Designing a small binder for a Halanaerobium nuclease-family protein

This site posed a problem in mixed chemistry: an exposed strand edge offered backbone hydrogen bonds, while the helices and loops beside it set greasy side chains among charged ones. A binder had to cover the grease without stranding the polar groups. The target was a PD-(D/E)XK nuclease superfamily protein from Halanaerobium, or possibly one domain of it, and the binder was a 63-residue miniprotein. Every structure and binding verdict here came from prediction, and none from measurement.

Target sequence: MTEAEMVKICYDKFKVNNNYKNIIREVPFLSRSIDMVLVTHKNEIVSIEFKLKNWKQAIKQALDHKNGADRAYICMPEPPTGFNKLFIEELKERGIGLIEFNPADDAINFIIEAEKNDNRWFPNINSLKDIVNRIANKKIFAI

Starting binder sequence: QPVYYDFSKGPNAKEARKEAYIVELESLMRNLREEIRKGGDPSEARRIIKQIIKVYEQLKKLQ

Predicted starting complex, target first:
Amino acid sequence: MTEAEMVKICYDKFKVNNNYKNIIREVPFLSRSIDMVLVTHKNEIVSIEFKLKNWKQAIKQALDHKNGADRAYICMPEPPTGFNKLFIEELKERGIGLIEFNPADDAINFIIEAEKNDNRWFPNINSLKDIVNRIANKKIFAI
Amino acid sequence: QPVYYDFSKGPNAKEARKEAYIVELESLMRNLREEIRKGGDPSEARRIIKQIIKVYEQLKKLQ
């Protein structure tokens, strides 16, 4: 299973559950792309970084997302040996959430809840909100 | 009505990404003006300028 296949499955499942008013893939932000952004009905911006194995890189990317997102998640399949203990400790210390993907049945489970990010830098918050709002108002496609 | 969108797909994906970077630049420029207006720490303005440059370089790569 590729990372892209996992992302596609999660994207389709998030669309069905009706908990989100916007779901946006590959969002440009701070010279990078956020794999997926979910916008809740309370206008919280939730980022998700997808990785198959490299949890250290996933944390680095999720920390970048925390510059603008209200909550940041990592989505990974559980390794055969279980999730690395240091990975779980870093997630909890940083307030980053964890979504477990099960490749056997494509199930997704939120196993660590992300904390509300209260150390954000306002210019990054505003940038991400403006992009999301342009999509929500369909102004990105006015070209 | 819910909006679902993928910046990586469709016939206009490159133009949509350009538009998103322009939105980022506009937002950062507004924040820079406000930081200068309030006379805050010059290091905050410099930090915003550094982000503007990074985003502009991404926009240049698409043009």

At the start, the binder's short strand paired with the target's K21 to R25 edge. Its first helix lay across target P28 and the helical surface from P123 to R134, and its second helix reached target W121. Each design was compared with the reference, meaning the best design so far, initially this starting binder.

Design 1. A20->I with K54->E was likely a large setback. Binder A20 had rested against target P28, while K54 only grazed target S31. The variant had no reliably placed complex, so its contacts could not be read. A branched isoleucine may have crowded the alanine's space, but the charge reversal could also have mattered.

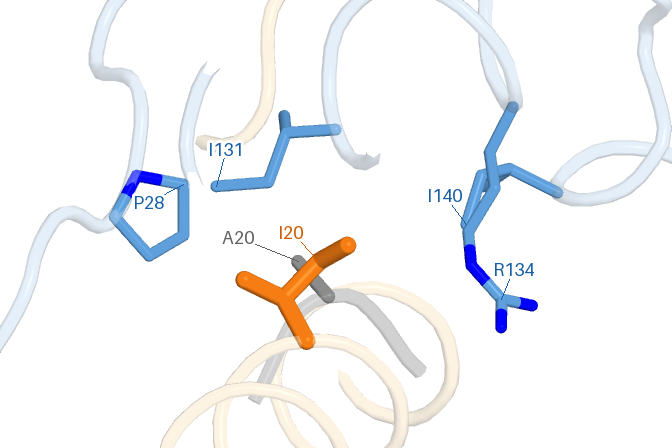
Binder A20->I near target P28, I131, R134 and I140, with the old side chain gray, the new one orange and target residues blue. Throughout, dashed lines are the polar contacts of just the one model drawn; some don't hold up in repeat predictions, and the text doesn't count them.

Design 2. F7->W with E15->K was predicted to leave the binder holding the target far less tightly. Binder F7 had nestled among target I24, V27, P28, I131 and I135, whereas E15 hardly reached target I143. Again the model found no convincing arrangement. The larger indole may have overfilled that hydrophobic pocket, though it was not tested alone.

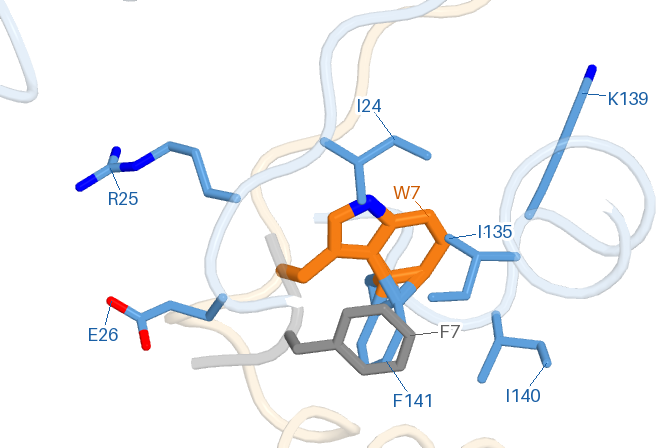
Binder F7->W among target I24, R25, E26, I135 and F141.

Design 3. Against the reference, the variant with Y4->F, E24->Q and Q58->E won on predicted affinity, and it became the new reference. Binder positions 4 and 58 kept their contacts. Q24 retained the hydrogen bond to the backbone of target L30, added one to the backbone of P28, and gained packing against F29 and I131. An amide can donate hydrogen bonds to carbonyls, as a carboxylate cannot, and is cheaper to bury, which offered a plausible explanation. Binder Q51 also gained a hydrogen bond to target N124.

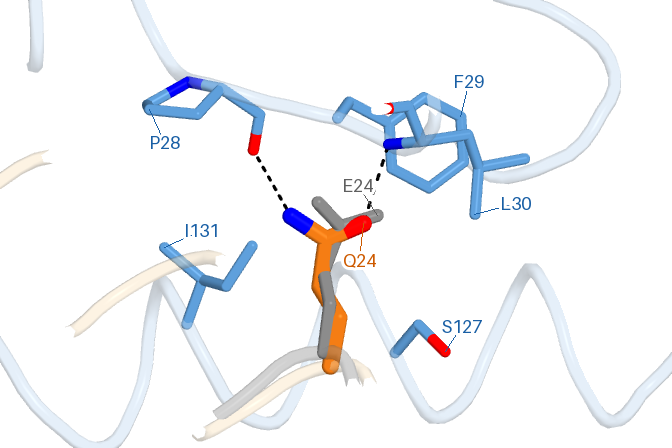
Binder E24->Q beside target P28, F29, L30, S127 and I131.

Design 4. G10->V with R37->E rendered the binder more potent than the reference in the prediction, and both mutations were carried forward. Neither position touched the target steadily, before or after, so direct contacts did not explain the gain. Elsewhere, binder Y5 and E19 formed hydrogen bonds to the backbones of target F141 and A142, respectively. Replacing a flexible glycine might have steadied the binder's loop, but that remained a guess.

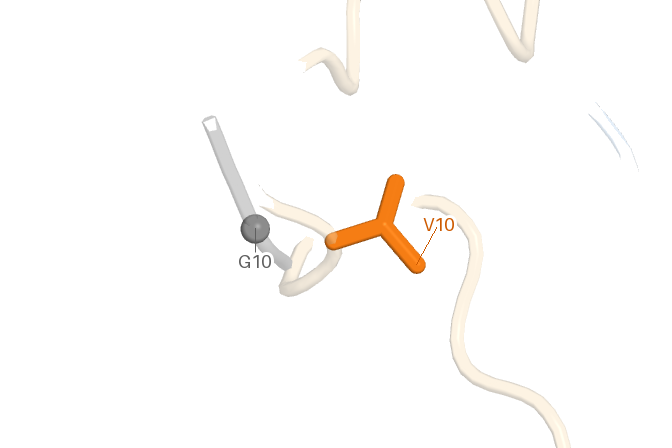
Binder G10->V, with no target residue close enough to be drawn.

Design 5. From what the model said, E44->K with I48->P likely diminished binding. Binder E44 had hydrogen-bonded to target W121, and I48 had covered W121 and P123. Lysine barely reached the tryptophan, and proline made no lasting contact. Lysine cannot accept a hydrogen bond from an indole, and proline tends to disrupt a helix, so either could have loosened this end of the interface.

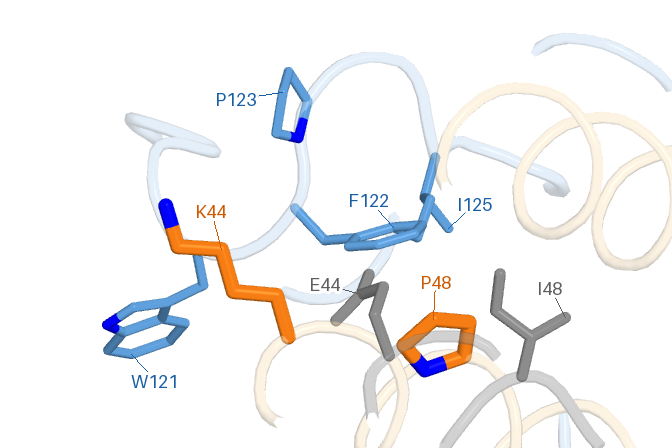
Binder I48->P and E44->K near target W121, F122 and P123.

Design 6. S8->R with A20->I was likely a large step backward. Binder R8 still lay against target E26 but brought its positive charge close to target R25. I20 kept target P28 and traded F141 for I131, I135 and I140, while binder V3 lost its packing on target I135 and K138. The isoleucine touched more of the target, yet may have done so by displacing its neighbours.

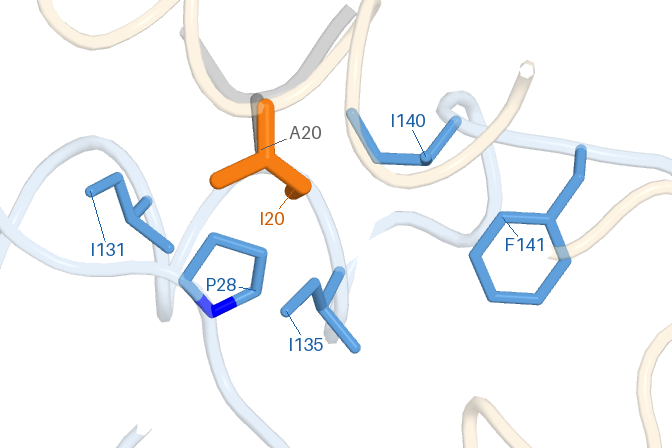
Binder A20->I among target P28, I131, I135, I140 and F141.

Design 7. With R17->K and R30->L, the binder was predicted to hold the target less tightly. Binder R17 had hydrogen-bonded to target S33 and the backbone of E26; lysine kept only the packing on P28. L30 in the binder gave up arginine's salt bridge to target D130 and offered nothing in return. Both losses suggested a role for arginine's long reach and broad, charged tip.

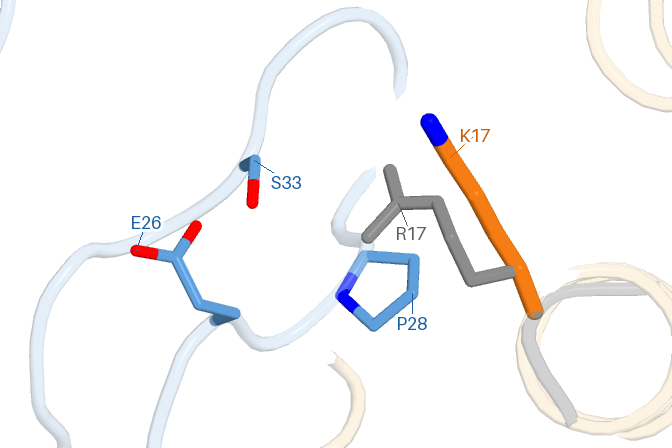
Binder R17->K near target E26, P28 and S33.

Design 8. The variant with D6->E and A16->K lost heavily to the reference on predicted affinity. Binder D6 had formed a salt bridge with target R25, and A16 had sat against target F141 and A142. No trustworthy complex emerged. Glutamate preserved the charge, so a long lysine in the alanine's close quarters seemed the likelier culprit, although the pair was never separated.

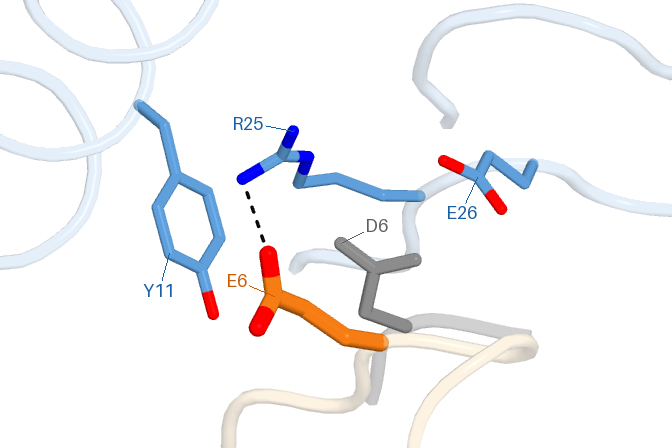
Binder D6->E near target Y11, R25 and E26.

Design 9. F4->Y with E58->H was predicted to leave the binder about as potent as the reference, which stayed in place. Either ring at binder position 4 lay against target K15 and I23, and histidine met target S31 just as glutamate had. Binder Y21 gained contacts with target L30 and R32, to no evident net benefit. Positions 4 and 58 thus looked tolerant, pointing indirectly to Q24 as the useful part of design 3.

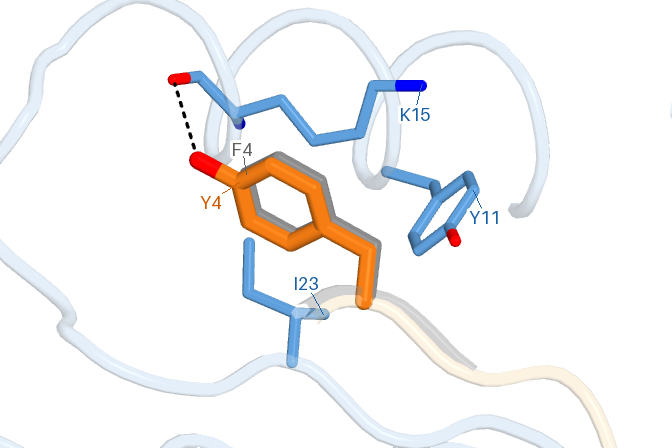
Binder F4->Y beside target Y11, K15 and I23.

Design 10. According to the model, P2->E with L28->F likely enhanced binding, and this design became the reference. Binder L28 had touched only target P123, whereas the phenylalanine ring spread across L30, P123, N124 and S127, apparently filling space that leucine left open. Binder E2 settled against target K21, and neighbouring V3 gained a backbone hydrogen bond to target N22. Either mutation could have contributed.

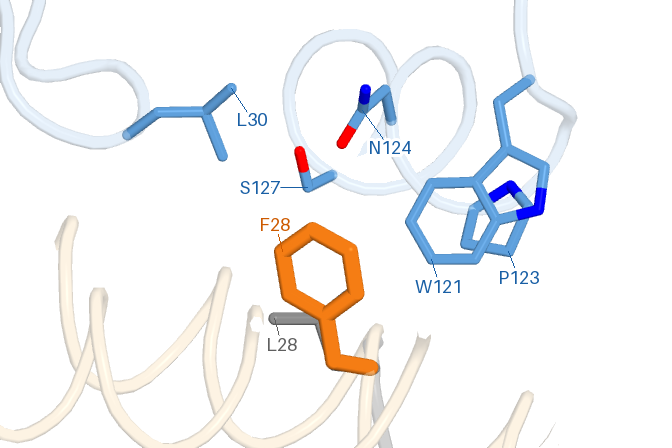
Binder L28->F among target L30, W121, P123, N124 and S127.

Design 11. Q1->N with E44->D was likely a setback. Each mutation kept a functional group but shortened its side chain by one carbon. Binder N1 lost the hydrogen bond to target K138, and D44 lost both the hydrogen bond and the packing at target W121. The chemistry was suitable, but the reach apparently was not.

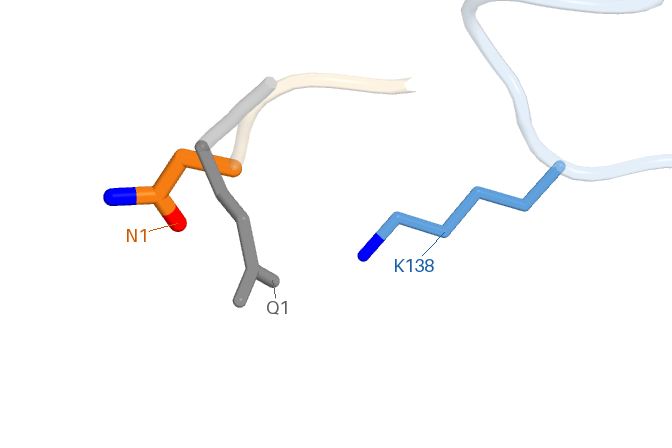
Binder Q1->N near target K138.

Design 12. Together, Y5->V, N31->S and E44->D were expected to leave the binder gripping the target much less tightly. Binder V5 maintained the strand pairing and the contact with target I24, but lost tyrosine's packing on I135, I140 and F141 and its hydrogen bond to the A142 backbone. Binder S31 no longer hydrogen-bonded to target N126, and D44 only brushed target W121. Shorter side chains had thinned separate parts of the interface at once.

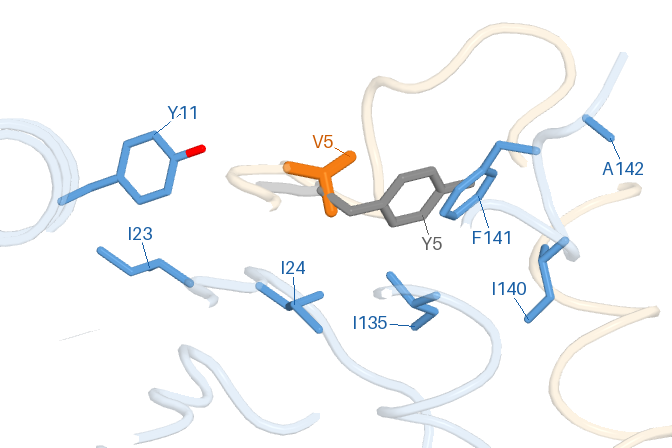
Binder Y5->V near target I23, I24, I135, I140, F141 and A142.

Design 13. Against the reference, the F28->L and E44->D variant lost badly on predicted affinity. Leucine at binder position 28 again touched only target P123, and D44 again fell short of target W121. The drop was larger than in design 11, which shared E44->D, supporting the inference that the aromatic ring mattered.

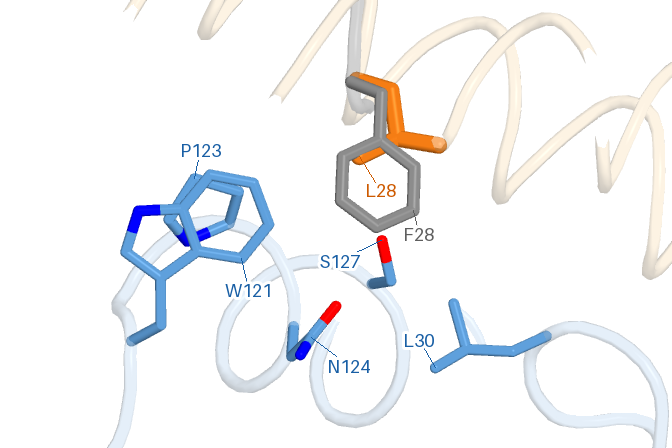
Binder F28->L beside target L30, W121, P123, N124 and S127.

Design 14. Y5->V with N31->S rendered the binder, as modelled, far less potent than the reference. As in design 12, binder V5 lost target I135, I140, F141 and A142, and binder S31 lost its bond to target N126. Binder E44 was intact this time, so that large predicted loss had not required its mutation. Valine suits a strand, but backbone pairing evidently could not make up for the missing side-chain contacts.

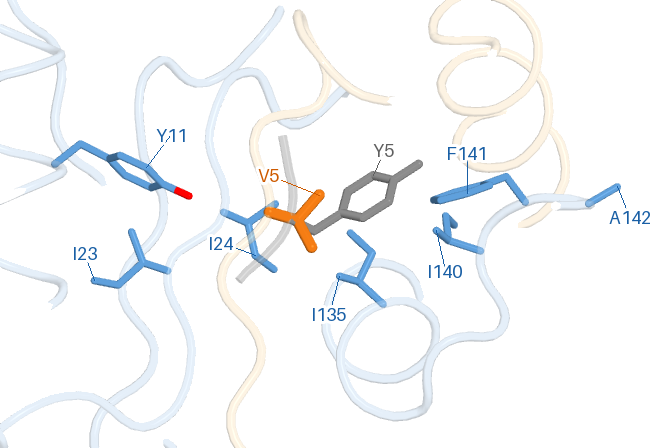
Binder Y5->V beside target I23, I24, I135, I140, F141 and A142.

Design 15. From what the model said, V3->P, F7->M and N31->S likely diminished binding sharply. Proline has no backbone NH, and binder P3 lost the pairing with target K21, the bond to N22 and the packing on I135 and K138. Binder M7 withdrew from target I24, V27, P28 and I131, suggesting that a flexible chain filled the pocket poorly. Binder S31 again missed target N126, and the blame could not be divided.

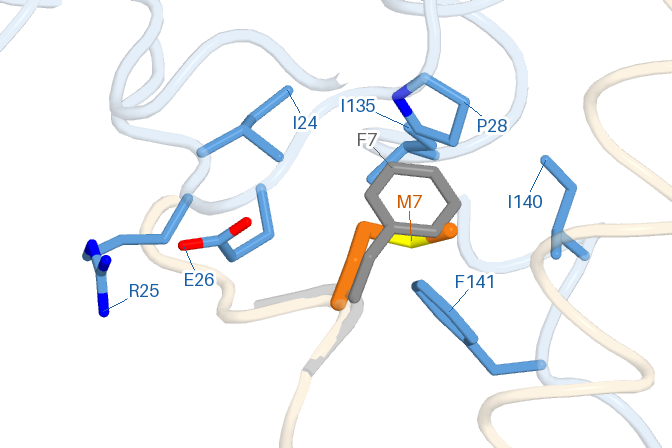
Binder F7->M among target I24, E26, P28, I135, I140 and F141.

Design 16. V10->W with V23->N was likely a major setback. In the current reference, binder V10 touched target I143, and V23 sat against target D130, I131, R134 and F141. The variant could not be placed with confidence. Asparagine may have buried an unsatisfied amide on a largely greasy surface, or tryptophan may have been too bulky for the loop.

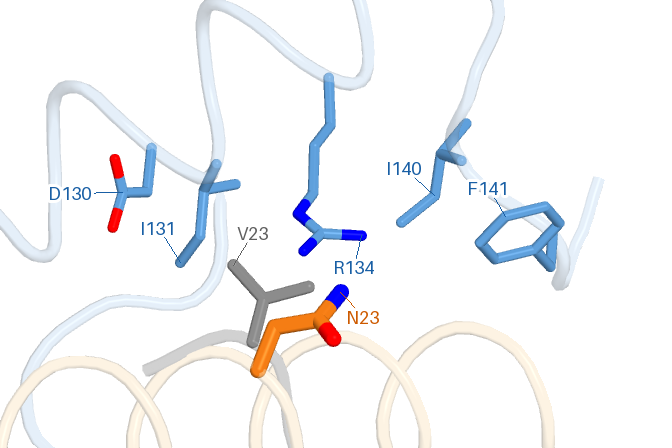
Binder V23->N near target D130, I131, R134 and F141.

Design 17. Y5->V, S8->R and A20->I left the binder with a far weaker predicted hold on the target. Binder V5 kept target I135 and F141 here, but still lost I140 and the bond to A142. R8 lay against target E26, without the close approach to R25 seen in design 6. I20 pressed toward target I131, R134 and I135, and binder V3 again lost target I135, consistent with crowding.

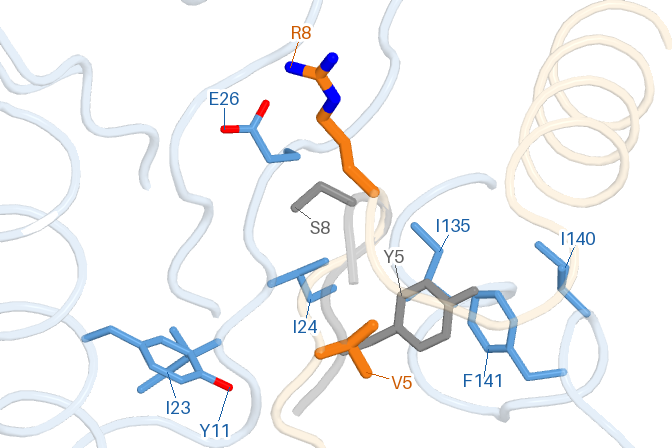
Binder Y5->V and S8->R near target I23, I24, E26, I135 and F141.

Design 18. The A20->I and N31->S variant lost to the reference on predicted affinity. Binder I20 again exchanged target F141 for I131, R134 and I135, while S31 dropped its bond to target N126. Binder V3 and Y5 also lost contacts, despite a new salt bridge from binder E19 to target K138. The loss was milder than in design 14, which shared N31->S, hinting that losing Y5 cost more than enlarging A20.

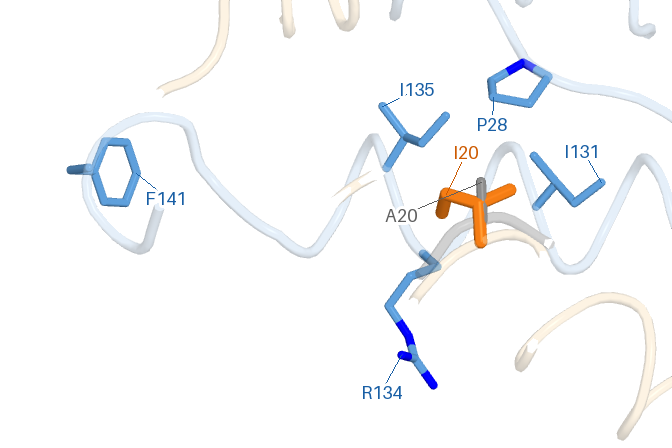
Binder A20->I beside target P28, I131, R134, I135 and F141.

Design 19. E19->L, Y21->F and R47->L were predicted to render the binder much less potent than the reference. Binder F21 still met target P28, and L47 still met target W121. L19, however, exchanged a salt bridge to target R134 and a hydrogen bond to the A142 backbone for packing on I140 and I143. Binder F7 also lost target I24 and I131. The missing carboxylate was the most visible explanation, though it was not isolated.

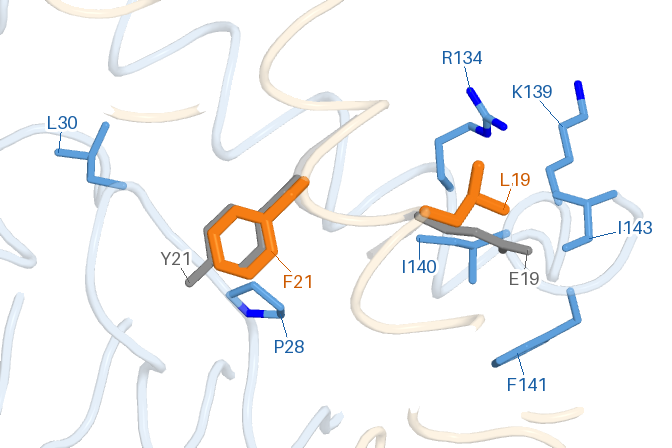
Binder E19->L and Y21->F near target P28, R134, I140, F141 and I143.

The best design overall was design 10, carrying P2->E, Y4->F, G10->V, E24->Q, L28->F, R37->E and Q58->E. Its interface was confidently modelled, and it was predicted to bind far better than the starting binder.

Final binder sequence: QEVFYDFSKVPNAKEARKEAYIVQLESFMRNLREEIEKGGDPSEARRIIKQIIKVYEELKKLQ

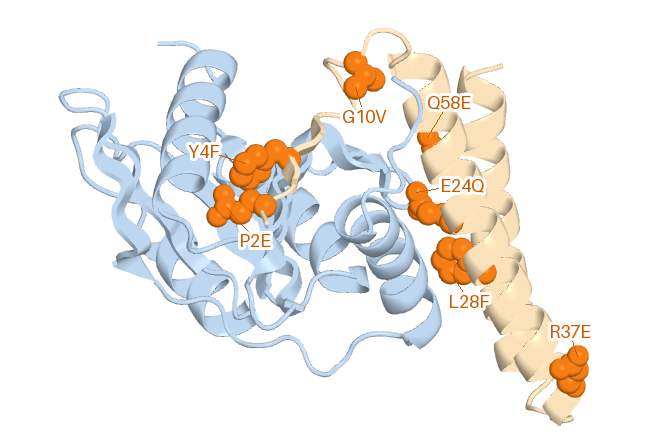
The whole final complex, with the target pale blue, the binder pale orange and side chains that differ from the start shown as orange spheres.

Since mutations always came in groups, the lessons for single positions remained inferences. The predictions favored a binder strand paired with the target's K21 to R25 edge, with a backbone NH available at V3, tyrosine at position 5 reaching toward target F141 and A142, and phenylalanine at position 7 filling the pocket by target I24 and I131. Along the first helix, they favored small residues at 16 and 20, a hydrophobic V23, a neutral Q24 against the target backbone, and an aromatic F28 over target P123.

Around that core, the predictions favored polar side chains long enough to reach their partners: binder R17 for target E26 and S33, E19 for target R134, R30 for target D130, N31 for target N126, and E44, supported by I48, for target W121. Binder positions 4 and 58 accepted the alternatives tried. The changes to avoid were extra bulk in snug positions, proline in the strand or helix, shortened hydrogen-bonding side chains, and salt bridges traded for grease.